# Review of a minibinder against 15-oxoprostaglandin 13-reductase

The target was a 15-oxoprostaglandin 13-reductase from Obtectomera, a group of moths and butterflies. The sequence used may represent one domain of the enzyme.

Target sequence: MRKLRKFVVKNAFKGFLPKSTDFEIVKEYIIPIKTGEFLVKAAYISVDPYMRSFANDLEVPYDQFGFQVGKIIESKNSDFPVDTHVVSHSGWRDYVVLDGSEDEMFAMRPYKPEIGNLPLSLSVGVLGMPGITAYLGLLEICKPKHGEINV

The site comprised an exposed strand and nearby helices and loops, and the binder was a 91-residue miniprotein.

Starting binder: SNDSSLEKIVKLLKESGFEYDDDKDAYVGESFVLEVDDDDDELKPAEKTPIYVKRNDDGTFTVTLIYYDIYYDDDGVDADVYVYTFTFKPN

The two are predicted to dock like this:
């Protein structure tokens, strides 16, 4: 049975910058995928400003939440082919089983990054549509005629 | 008159973890991208992006992203730097 690694927050960040000792790395067995599911191997994870605010409402211990981009390595879902990439709000873990449904925190579905030939890390960084889209999409009002080309 | 849409944007910025910086006259946040390694539990920084959101007098907001593309070579740690700026109008 294969194992994933995940970050678990064990000490609250009560207004302080996170320290490495605030986390524990936990290993869990990866549950085999069922019909409609796919397995993602994470390549990059993001640290975004929203995480500080959202963490204030959580009690330790909790799994560190966040956006990631990874490669689909197994799939029983034809909408999510093997060897393609997906951005999801699946937390700081190196493997995750998904079914394409919305996450609890943002009601966002996993999606394929539209980055062309750009480095994959940009899909959760400066070009990360979930982070930037969440800020500007909650505003519902951003309609720039000549916005930046890179998003 | 009272600009309720502007106050909604400021509220969303604060709820999203942005903090107002008096010296920069902007709301400041920061994002990082960390690389996951199969053999190492330590997450290695790949990107750093300071984000500045300035409220303008004309009721628009100017967003500045400073993208640091971090790379590691024989001389240590360095970055290529890119700046993206755009302005949007609430409503």
């Amino acid at each position: 049975m294969r194992k994933l690694r995940k970050f678990v927050v064990k000490n609250a960040f009560k207004g302080f910058l996170p320290k490495s000792t605030d986390f524990e790395i936990v290993k869990e067995y990866i549950i085999p995928i069922k019909t409609g599911e796919f397995l993602v191997k994470a390549a990059y994870i993001s640290v975004d400003p929203y995480m500080r605010s959202f963490a204030n409402d959580l009690e330790v211990p909790y799994d560190q939440f966040g956006f990631q981009v990874g490669k689909i390595i197994e799939s029983k879902n034809s909408d999510f082919p093997v060897d393609t990439h997906v951005v999801s709000h699946s937390g700081w873990r190196d493997y995750v089983v998904l079914d394409g449904s919305e996450d609890e925190m943002f009601a966002m579905r996993p999606y394929k990054p539209e980055i062309g030939n750009l480095p994959l890390s940009l899909s959760v960084g400066v070009l990360g549509m979930p982070g930037i889209t969440a800020y500007l999409g909650l505003l519902e009002i951003c309609k720039p005629k000549h916005g930046e080309i890179n998003v | 008159s009272n600009d309720s849409s502007l106050e909604k944007i400021v509220k969303l910025l604060k709820e999203s973890g942005f903090e107002y910086d008096d010296d920069k006259d902007a709301y400041v946040g920061e994002s990082f991208v960390l690389e996951v390694d199969d053999d190492d539990d330590e997450l290695k920084p790949a990107e750093k992006t300071p984000i500045y959101v300035k409220r303008n007098d004309d009721g628009t907001f100017t967003v500045t992203l400073i993208y640091y593309d971090i790379y590691y070579d024989d001389d240590g740690v360095d970055a290529d730097v890119y700046v993206y700026t755009f302005t949007f109008k609430p409503n």

At the start, the binder's strand 2 paired with the target's backbone at Ile45 and Val47, while other binder strands rested against target Leu122, Val126 and Leu136. All structures and binding outcomes here were computed, and none was measured. Each mutant was made from, and compared with, the best design so far, called the working design.

## The binder's sheet

Glutamine in place of the binder's Glu30 was predicted to be neutral, and the starting design stayed. This strand 2 glutamate had only grazed target Val47, Asp48 and Pro49. The pose shifted, but glutamine was just as peripheral, brushing target Phe16, Val47 and Pro49, which may explain why removing the charge mattered little.

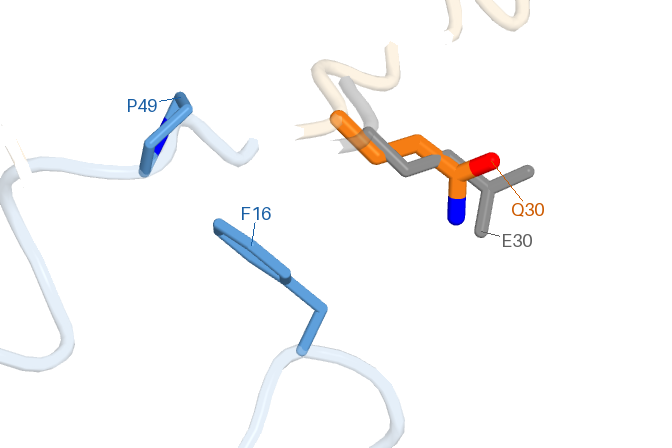
Glutamine in place of binder Glu30 near target Phe16 and Pro49, with the old side chain gray, the new one orange and target residues blue. Only one of the repeated predictions is pictured each time, with dashes for its possible hydrogen bonds; the text goes by what most predictions agree on, which may be fewer bonds.

Histidine in place of Glu47, in binder strand 3, was predicted to be beneficial and gave a new working design. Like glutamate, histidine hydrogen-bonded to target Ser121 and lay against Ser121 and Leu122, though it gave up a bond to the Leu122 backbone. As the pose shifted, binder Ser31 gained hydrogen bonds to the backbone of target Val47 and Val126. The benefit may have come from that reseating, or from putting a largely uncharged ring beside a leucine.

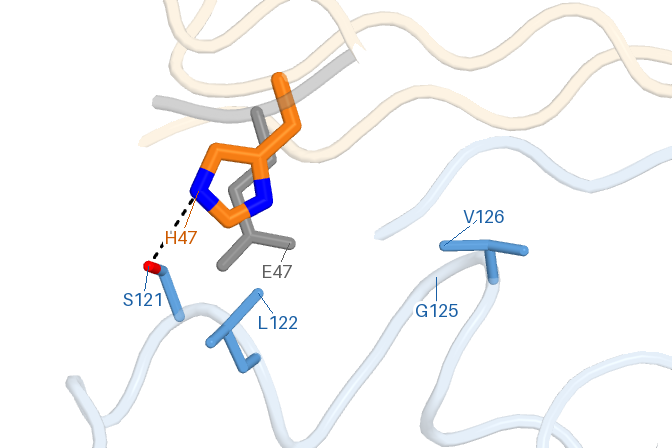
Histidine in place of binder Glu47, with target Ser121, Leu122, Gly125 and Val126.

With histidine in place of Tyr67, in binder strand 4, the predicted effect was advantageous, and the mutation was carried forward. Tyrosine had leaned on target Leu122, whereas histidine met target Leu127. The smaller ring may have fitted this nonpolar patch more comfortably.

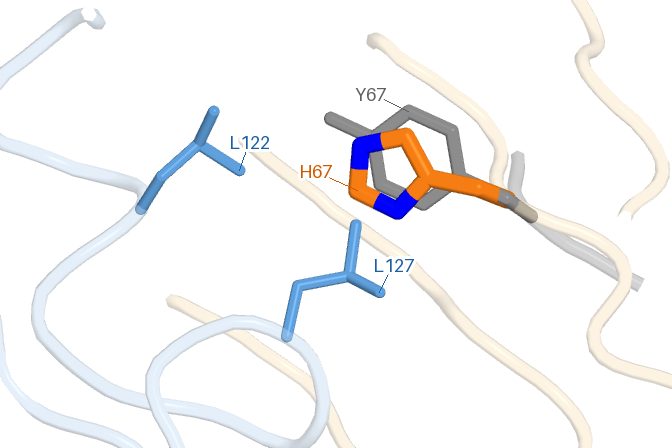
Histidine in place of binder Tyr67, with target Leu122 and Leu127.

## Helix 1 and the strand 2 region

Glycine in place of Ser16, in the binder's helix 1, was predicted to be tolerated, leaving the working design unchanged. Contact with target Tyr135 disappeared, but the backbone hydrogen bond with target Tyr50, which needs no side chain, survived. The serine side chain apparently contributed little.

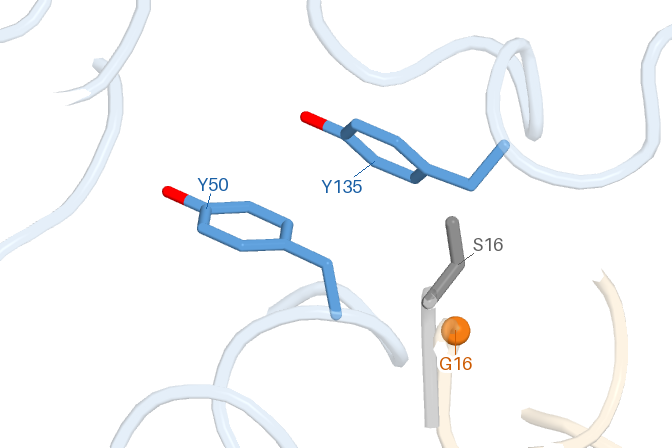
Glycine in place of binder Ser16, with target Tyr50 and Tyr135.

Serine in place of Leu43, in the binder loop after strand 2, was predicted to be severely damaging and was dropped. Leucine had nestled against target Phe7, Ile45 and Trp92, while the small, polar serine made no lasting contact. The pose moved, and the binder lost its hydrogen bonds from Ser16 to target Tyr50 and from Ser31 to target Asp48. The leucine probably served as a hydrophobic anchor in this pose.

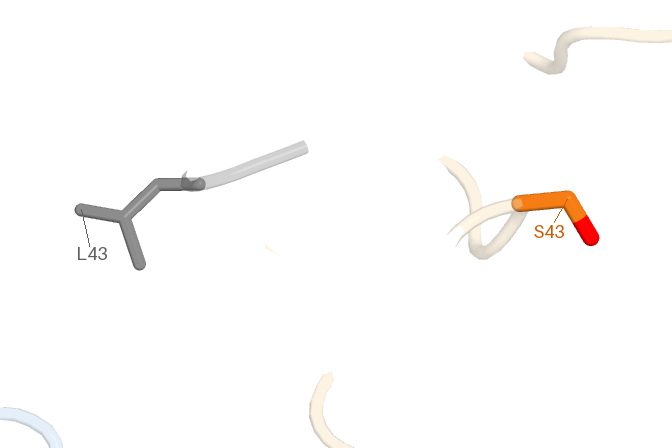
Serine in place of binder Leu43, with the old binder laid onto the new pose and no target residue close enough to be drawn.

A double mutant, with tryptophan in place of Ser16 and glutamine in place of Tyr84, was predicted to be deleterious and was set aside. Tryptophan kept the backbone bond with target Tyr50 and spread across target Tyr50, Phe54 and Tyr135. In binder strand 5, Tyr84 had lacked a steady partner, and glutamine only skimmed target Ile149. Meanwhile, binder Ser31 and Thr49 lost their hold on target Val126. That loss may have outweighed the new aromatic packing, but neither mutation could be blamed individually.

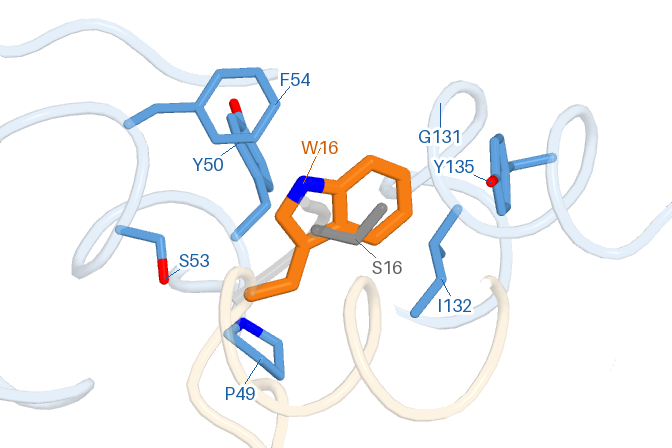
Tryptophan in place of binder Ser16, with surrounding target residues including Tyr50, Phe54 and Tyr135.

Glutamate in place of Lys11, together with glutamine in place of Glu30, was predicted to be beneficial, and both entered the working design. Binder position 11, in helix 1, had no stable target contact before or after, and position 30 stayed at the fringe of target Val47, Asp48 and Pro49.

The pose changed, however. Binder Leu6 settled against target Phe7 and Phe23, and binder Ile9 against Phe7. The Ser16 bond to target Tyr50 was lost, as were the links from binder Asp40 and Asp41 to target Arg5. The mutated residues' own contacts did not explain this move. Gln30 alone had been neutral in the starting design, but Glu11 was never tried alone, so the credit belonged to the pair.

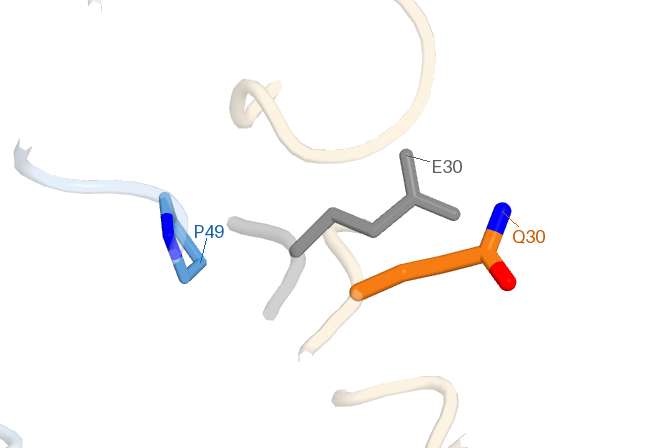
Glutamine in place of binder Glu30 in the double mutant, beside target Pro49.

## The paired strand

Aspartate in place of the binder's Ser31 was predicted to be damaging and was not kept. Serine had hydrogen-bonded to target Asp48 and to the backbone of target Val126, while also nestling against that valine. The mutant adopted a different pose, with aspartate against target Leu122. A carboxylate normally cannot donate a hydrogen bond as a hydroxyl does, and it may also have been repelled by Asp48.

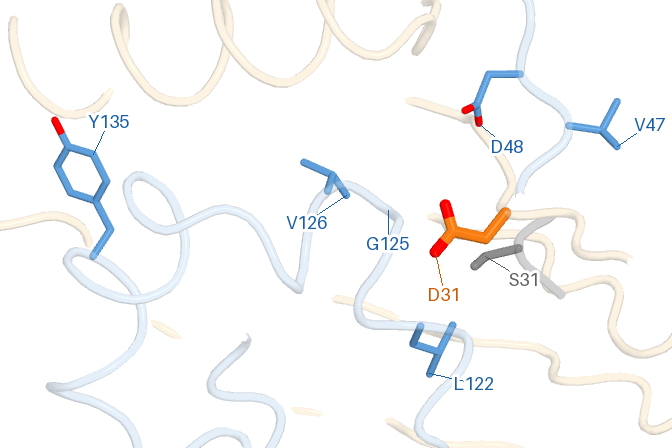
Aspartate in place of binder Ser31, with target residues including Asp48, Leu122 and Val126.

Next door, tyrosine in place of Phe32 was also predicted to be deleterious, so phenylalanine stayed. Both rings lay against target Val47, and the backbone pairing there held. Elsewhere, binder Asp41 regained its salt bridge with target Arg5, but binder Phe61 parted from target Cys142 and binder Phe88 from target Thr133. The added hydroxyl may have disturbed the sheet's seating, although the local contacts showed no cause.

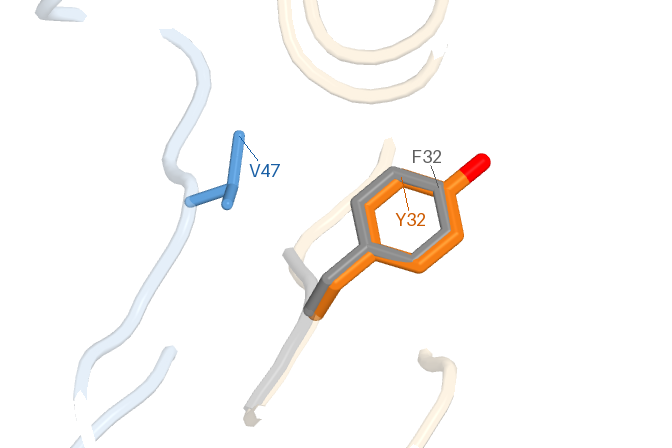
Tyrosine in place of binder Phe32, with target Val47.

## Along helix 1

Asparagine in place of Ser16 was predicted to be strongly deleterious and was discarded. In the working design, this binder serine now only brushed target Val47, Asp48 and Pro49. Asparagine restored the backbone bond with target Tyr50 and touched Tyr50 and Tyr135, while neighboring binder backbone groups bonded to target Ser53. But the pose shifted, and binder Leu6 and Ile9 left the target's Phe7 and Phe23 patch. As with tryptophan, a larger residue here added local contacts while others were lost, suggesting that this position was best left small.

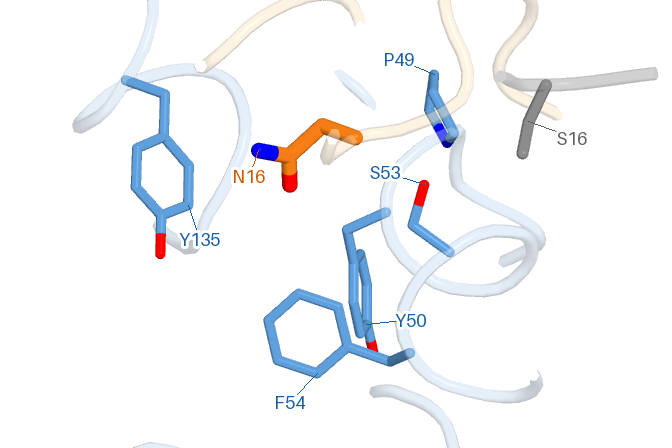
Asparagine in place of binder Ser16, with the old binder laid onto the new pose and target residues including Tyr50, Ser53 and Tyr135.

The predicted effect of methionine in place of Leu6, combined with glycine in place of Glu7, was damaging, and neither was retained. Methionine kept leucine's contacts with target Phe7 and Phe23 and extended to target Ser20, Glu24 and Ile25. Binder position 7 remained marginally near Ser20. Farther away, binder Phe18 and Tyr27 lost target Ile141, and binder Phe61 lost target Cys142. Glycine may have loosened the helix, or methionine may have nudged it, but the effects were not separated.

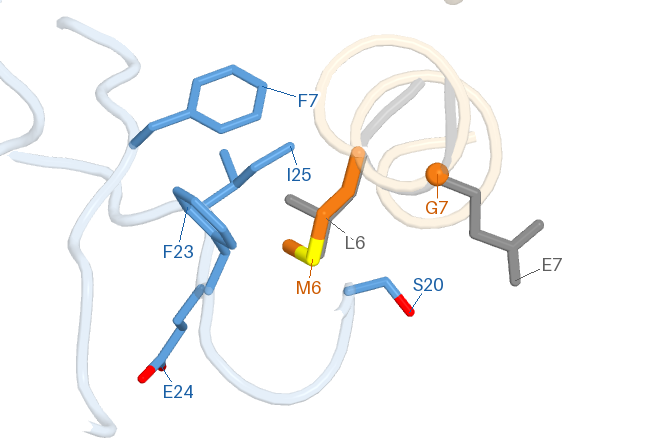
Methionine in place of binder Leu6 and glycine in place of binder Glu7, with target Phe7, Ser20, Phe23, Glu24 and Ile25.

## The strand edge and its surroundings

Alanine in place of Val33, in binder strand 2, was predicted to be deleterious, and valine remained. Valine had fitted against target Tyr44, Ser121 and Val124, whereas alanine made only glancing contacts. Binder His47 also traded its hydrogen bond with the target's Ser121 side chain for bonds to nearby backbone. A lone methyl group probably left the space underfilled, and alanine also favors strands less than valine does.

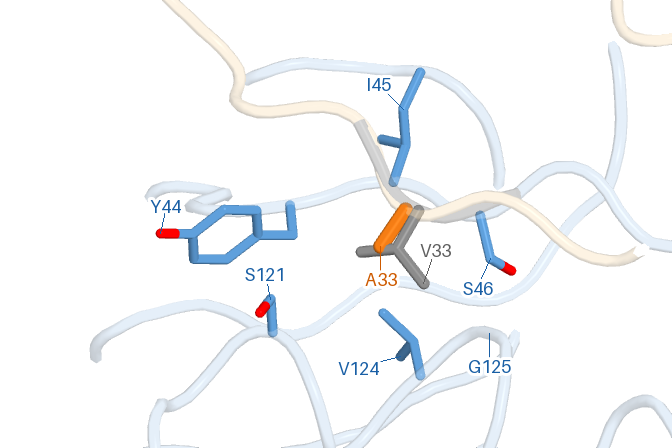
Alanine in place of binder Val33, with target residues including Tyr44, Ser121 and Val124.

Isoleucine in place of Val36, just beyond strand 2, was predicted to be neutral and was not adopted. It kept the backbone bond with target Ala43 and the packing against target Ala42, Ala43 and Ile45, losing only target Tyr44. There seemed to be room for the extra carbon but no reward for it.

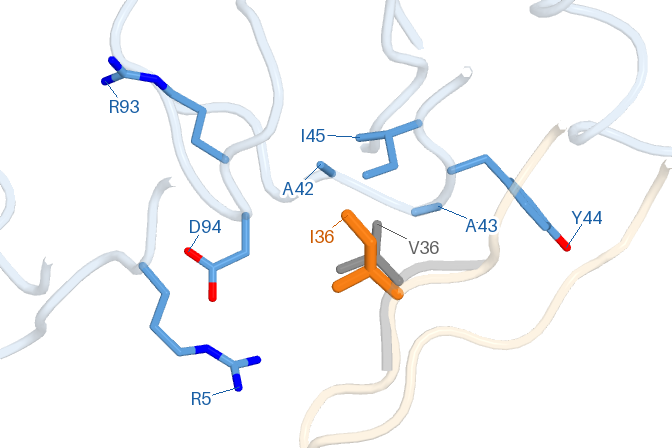
Isoleucine in place of binder Val36, with target residues including Ala42, Ala43, Tyr44 and Ile45.

Back in helix 1, serine in place of Glu7 was predicted to be tolerated, and the working design stood. Either residue scarcely reached target Ser20, and some distant hydrophobic contacts rearranged without net effect. Glutamate's charge thus appeared dispensable, though this did not settle whether glycine had been harmful.

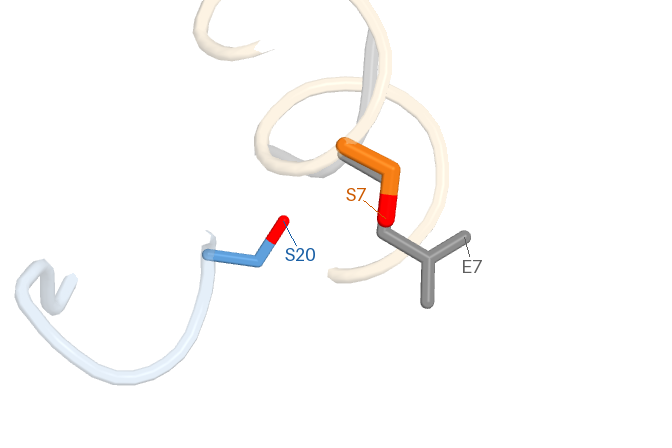
Serine in place of binder Glu7, with target Ser20.

## The sheet face and its flanks

For aspartate in place of Leu65, in binder strand 4, the prediction was severely damaging, and leucine was kept. Aspartate still touched target Val126, but it set a charge against a nonpolar side chain, where shedding water is costly. The pose shifted, and binder Leu6 and Ile9 lost the target's Phe7 and Phe23 patch. The chemical mismatch probably unsettled the wider interface.

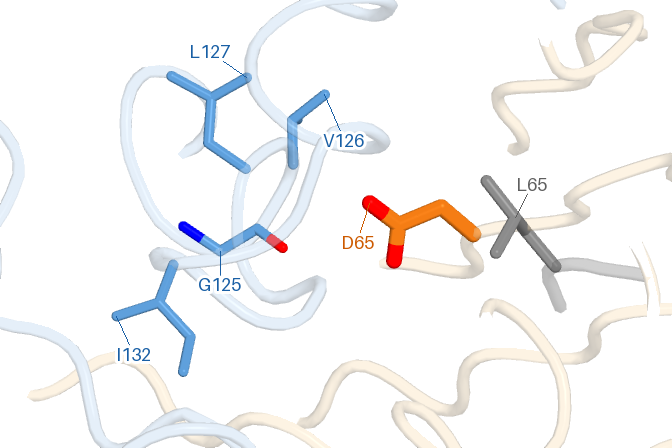
Aspartate in place of binder Leu65, with target Gly125, Val126, Leu127 and Ile132.

Isoleucine in place of Ser31 was predicted to be deleterious and was left behind. It packed against target Pro49, Gly125, Val126 and Thr133 but could not reproduce serine's hydrogen bonds to target Asp48 and the Val126 backbone. Together with the aspartate mutant, this suggested that the position needed a small hydrogen-bond donor more than added bulk.

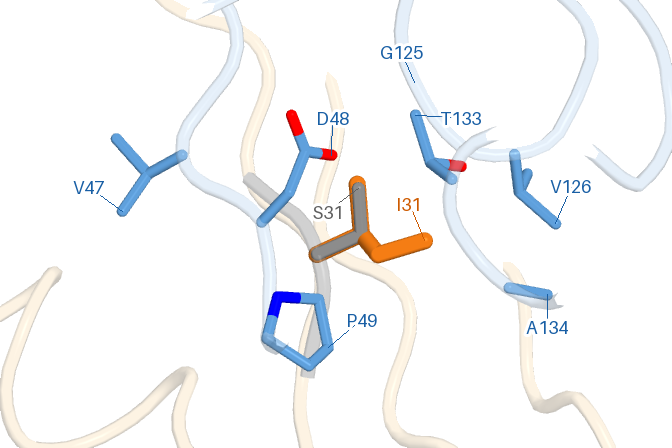
Isoleucine in place of binder Ser31, with target residues including Asp48, Pro49, Val126 and Thr133.

Leucine in place of Val36 had a neutral predicted effect, so valine stayed. The backbone bond with target Ala43 and the packing on target Ala42, Ala43 and Ile45 persisted, while contact with target Asp94 replaced that with Tyr44. As with isoleucine, the precise aliphatic shape seemed unimportant.

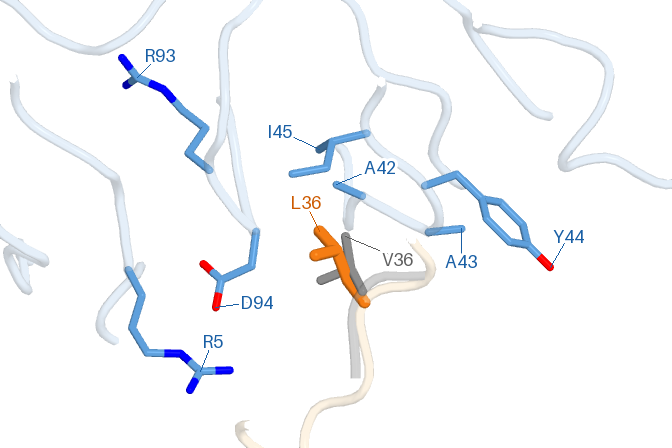
Leucine in place of binder Val36, with target residues including Ala42, Ala43, Ile45 and Asp94.

Tyrosine in place of Leu12, in binder helix 1, was predicted to be highly damaging and was rejected. Leucine had only grazed target Val47. Tyrosine reached target Leu138 in a shifted pose, and binder Leu6 and Ile9 again lost the Phe7 and Phe23 patch. The larger ring may have been incompatible with the helix's previous seating.

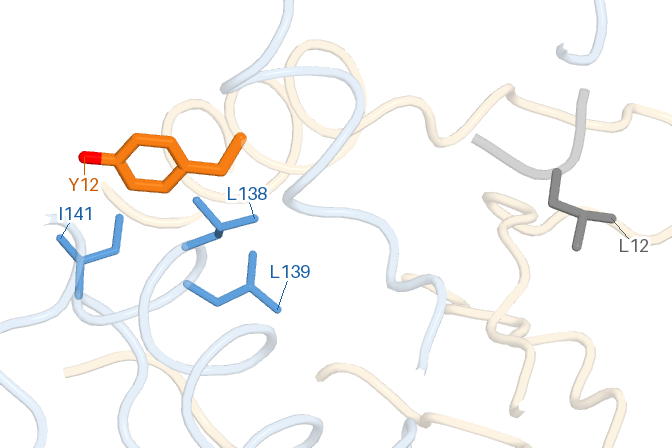
Tyrosine in place of binder Leu12, with the old binder laid onto the new pose and target Leu138, Leu139 and Ile141.

## The whole interface

The best design carried histidine in place of both Glu47 and Tyr67, glutamate in place of Lys11 and glutamine in place of Glu30. Its predicted binding was far better than that of the start, and its interface was modelled with confidence.

Final binder: SNDSSLEKIVELLKESGFEYDDDKDAYVGQSFVLEVDDDDDELKPAHKTPIYVKRNDDGTFTVTLIHYDIYYDDDGVDADVYVYTFTFKPN

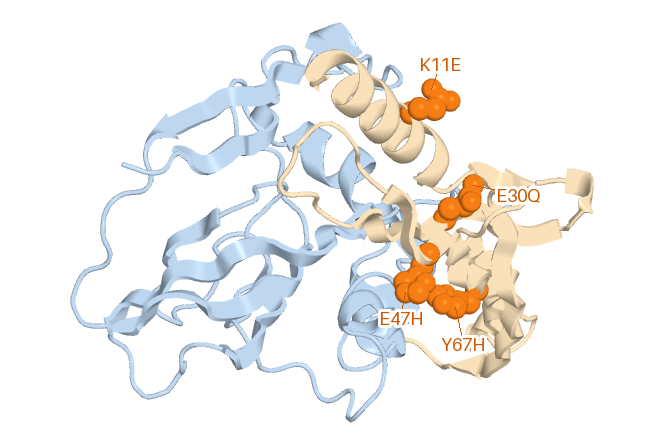
The final complex, with the target pale blue, the binder pale orange and side chains that differ from the start as orange spheres.

The predictions favored a binder whose backbone paired with target Ala43, Ile45 and Val47 through positions 36, 34 and 32. Along that stretch they favored serine at 31 for bonding to target Asp48 and Val126, phenylalanine at 32, and valine at 33 against target Tyr44. Valine, isoleucine and leucine served equally at 36. On the binder's sheet, they favored histidines at 47 and 67, facing target Ser121, Leu122 and Leu127, and hydrophobic Leu65 against target Val126.

They also favored helix 1 seated with Leu6 and Ile9 on the target's Phe7 and Phe23 patch, an arrangement that arrived with Glu11 and Gln30 and was lost in each later mutant with a large predicted decline. Binder Leu43 mattered in an earlier pose and was worth preserving, although it was not among the final contacts.

The changes to avoid, by these predictions, were charge at binder position 65, charge or bulk at 31, a hydroxyl on the ring at 32, shrinkage at 33 or 43, and larger residues at 12 or 16. Extra contacts at one position were a poor guide whenever they came at the cost of existing hydrogen bonds or hydrophobic packing.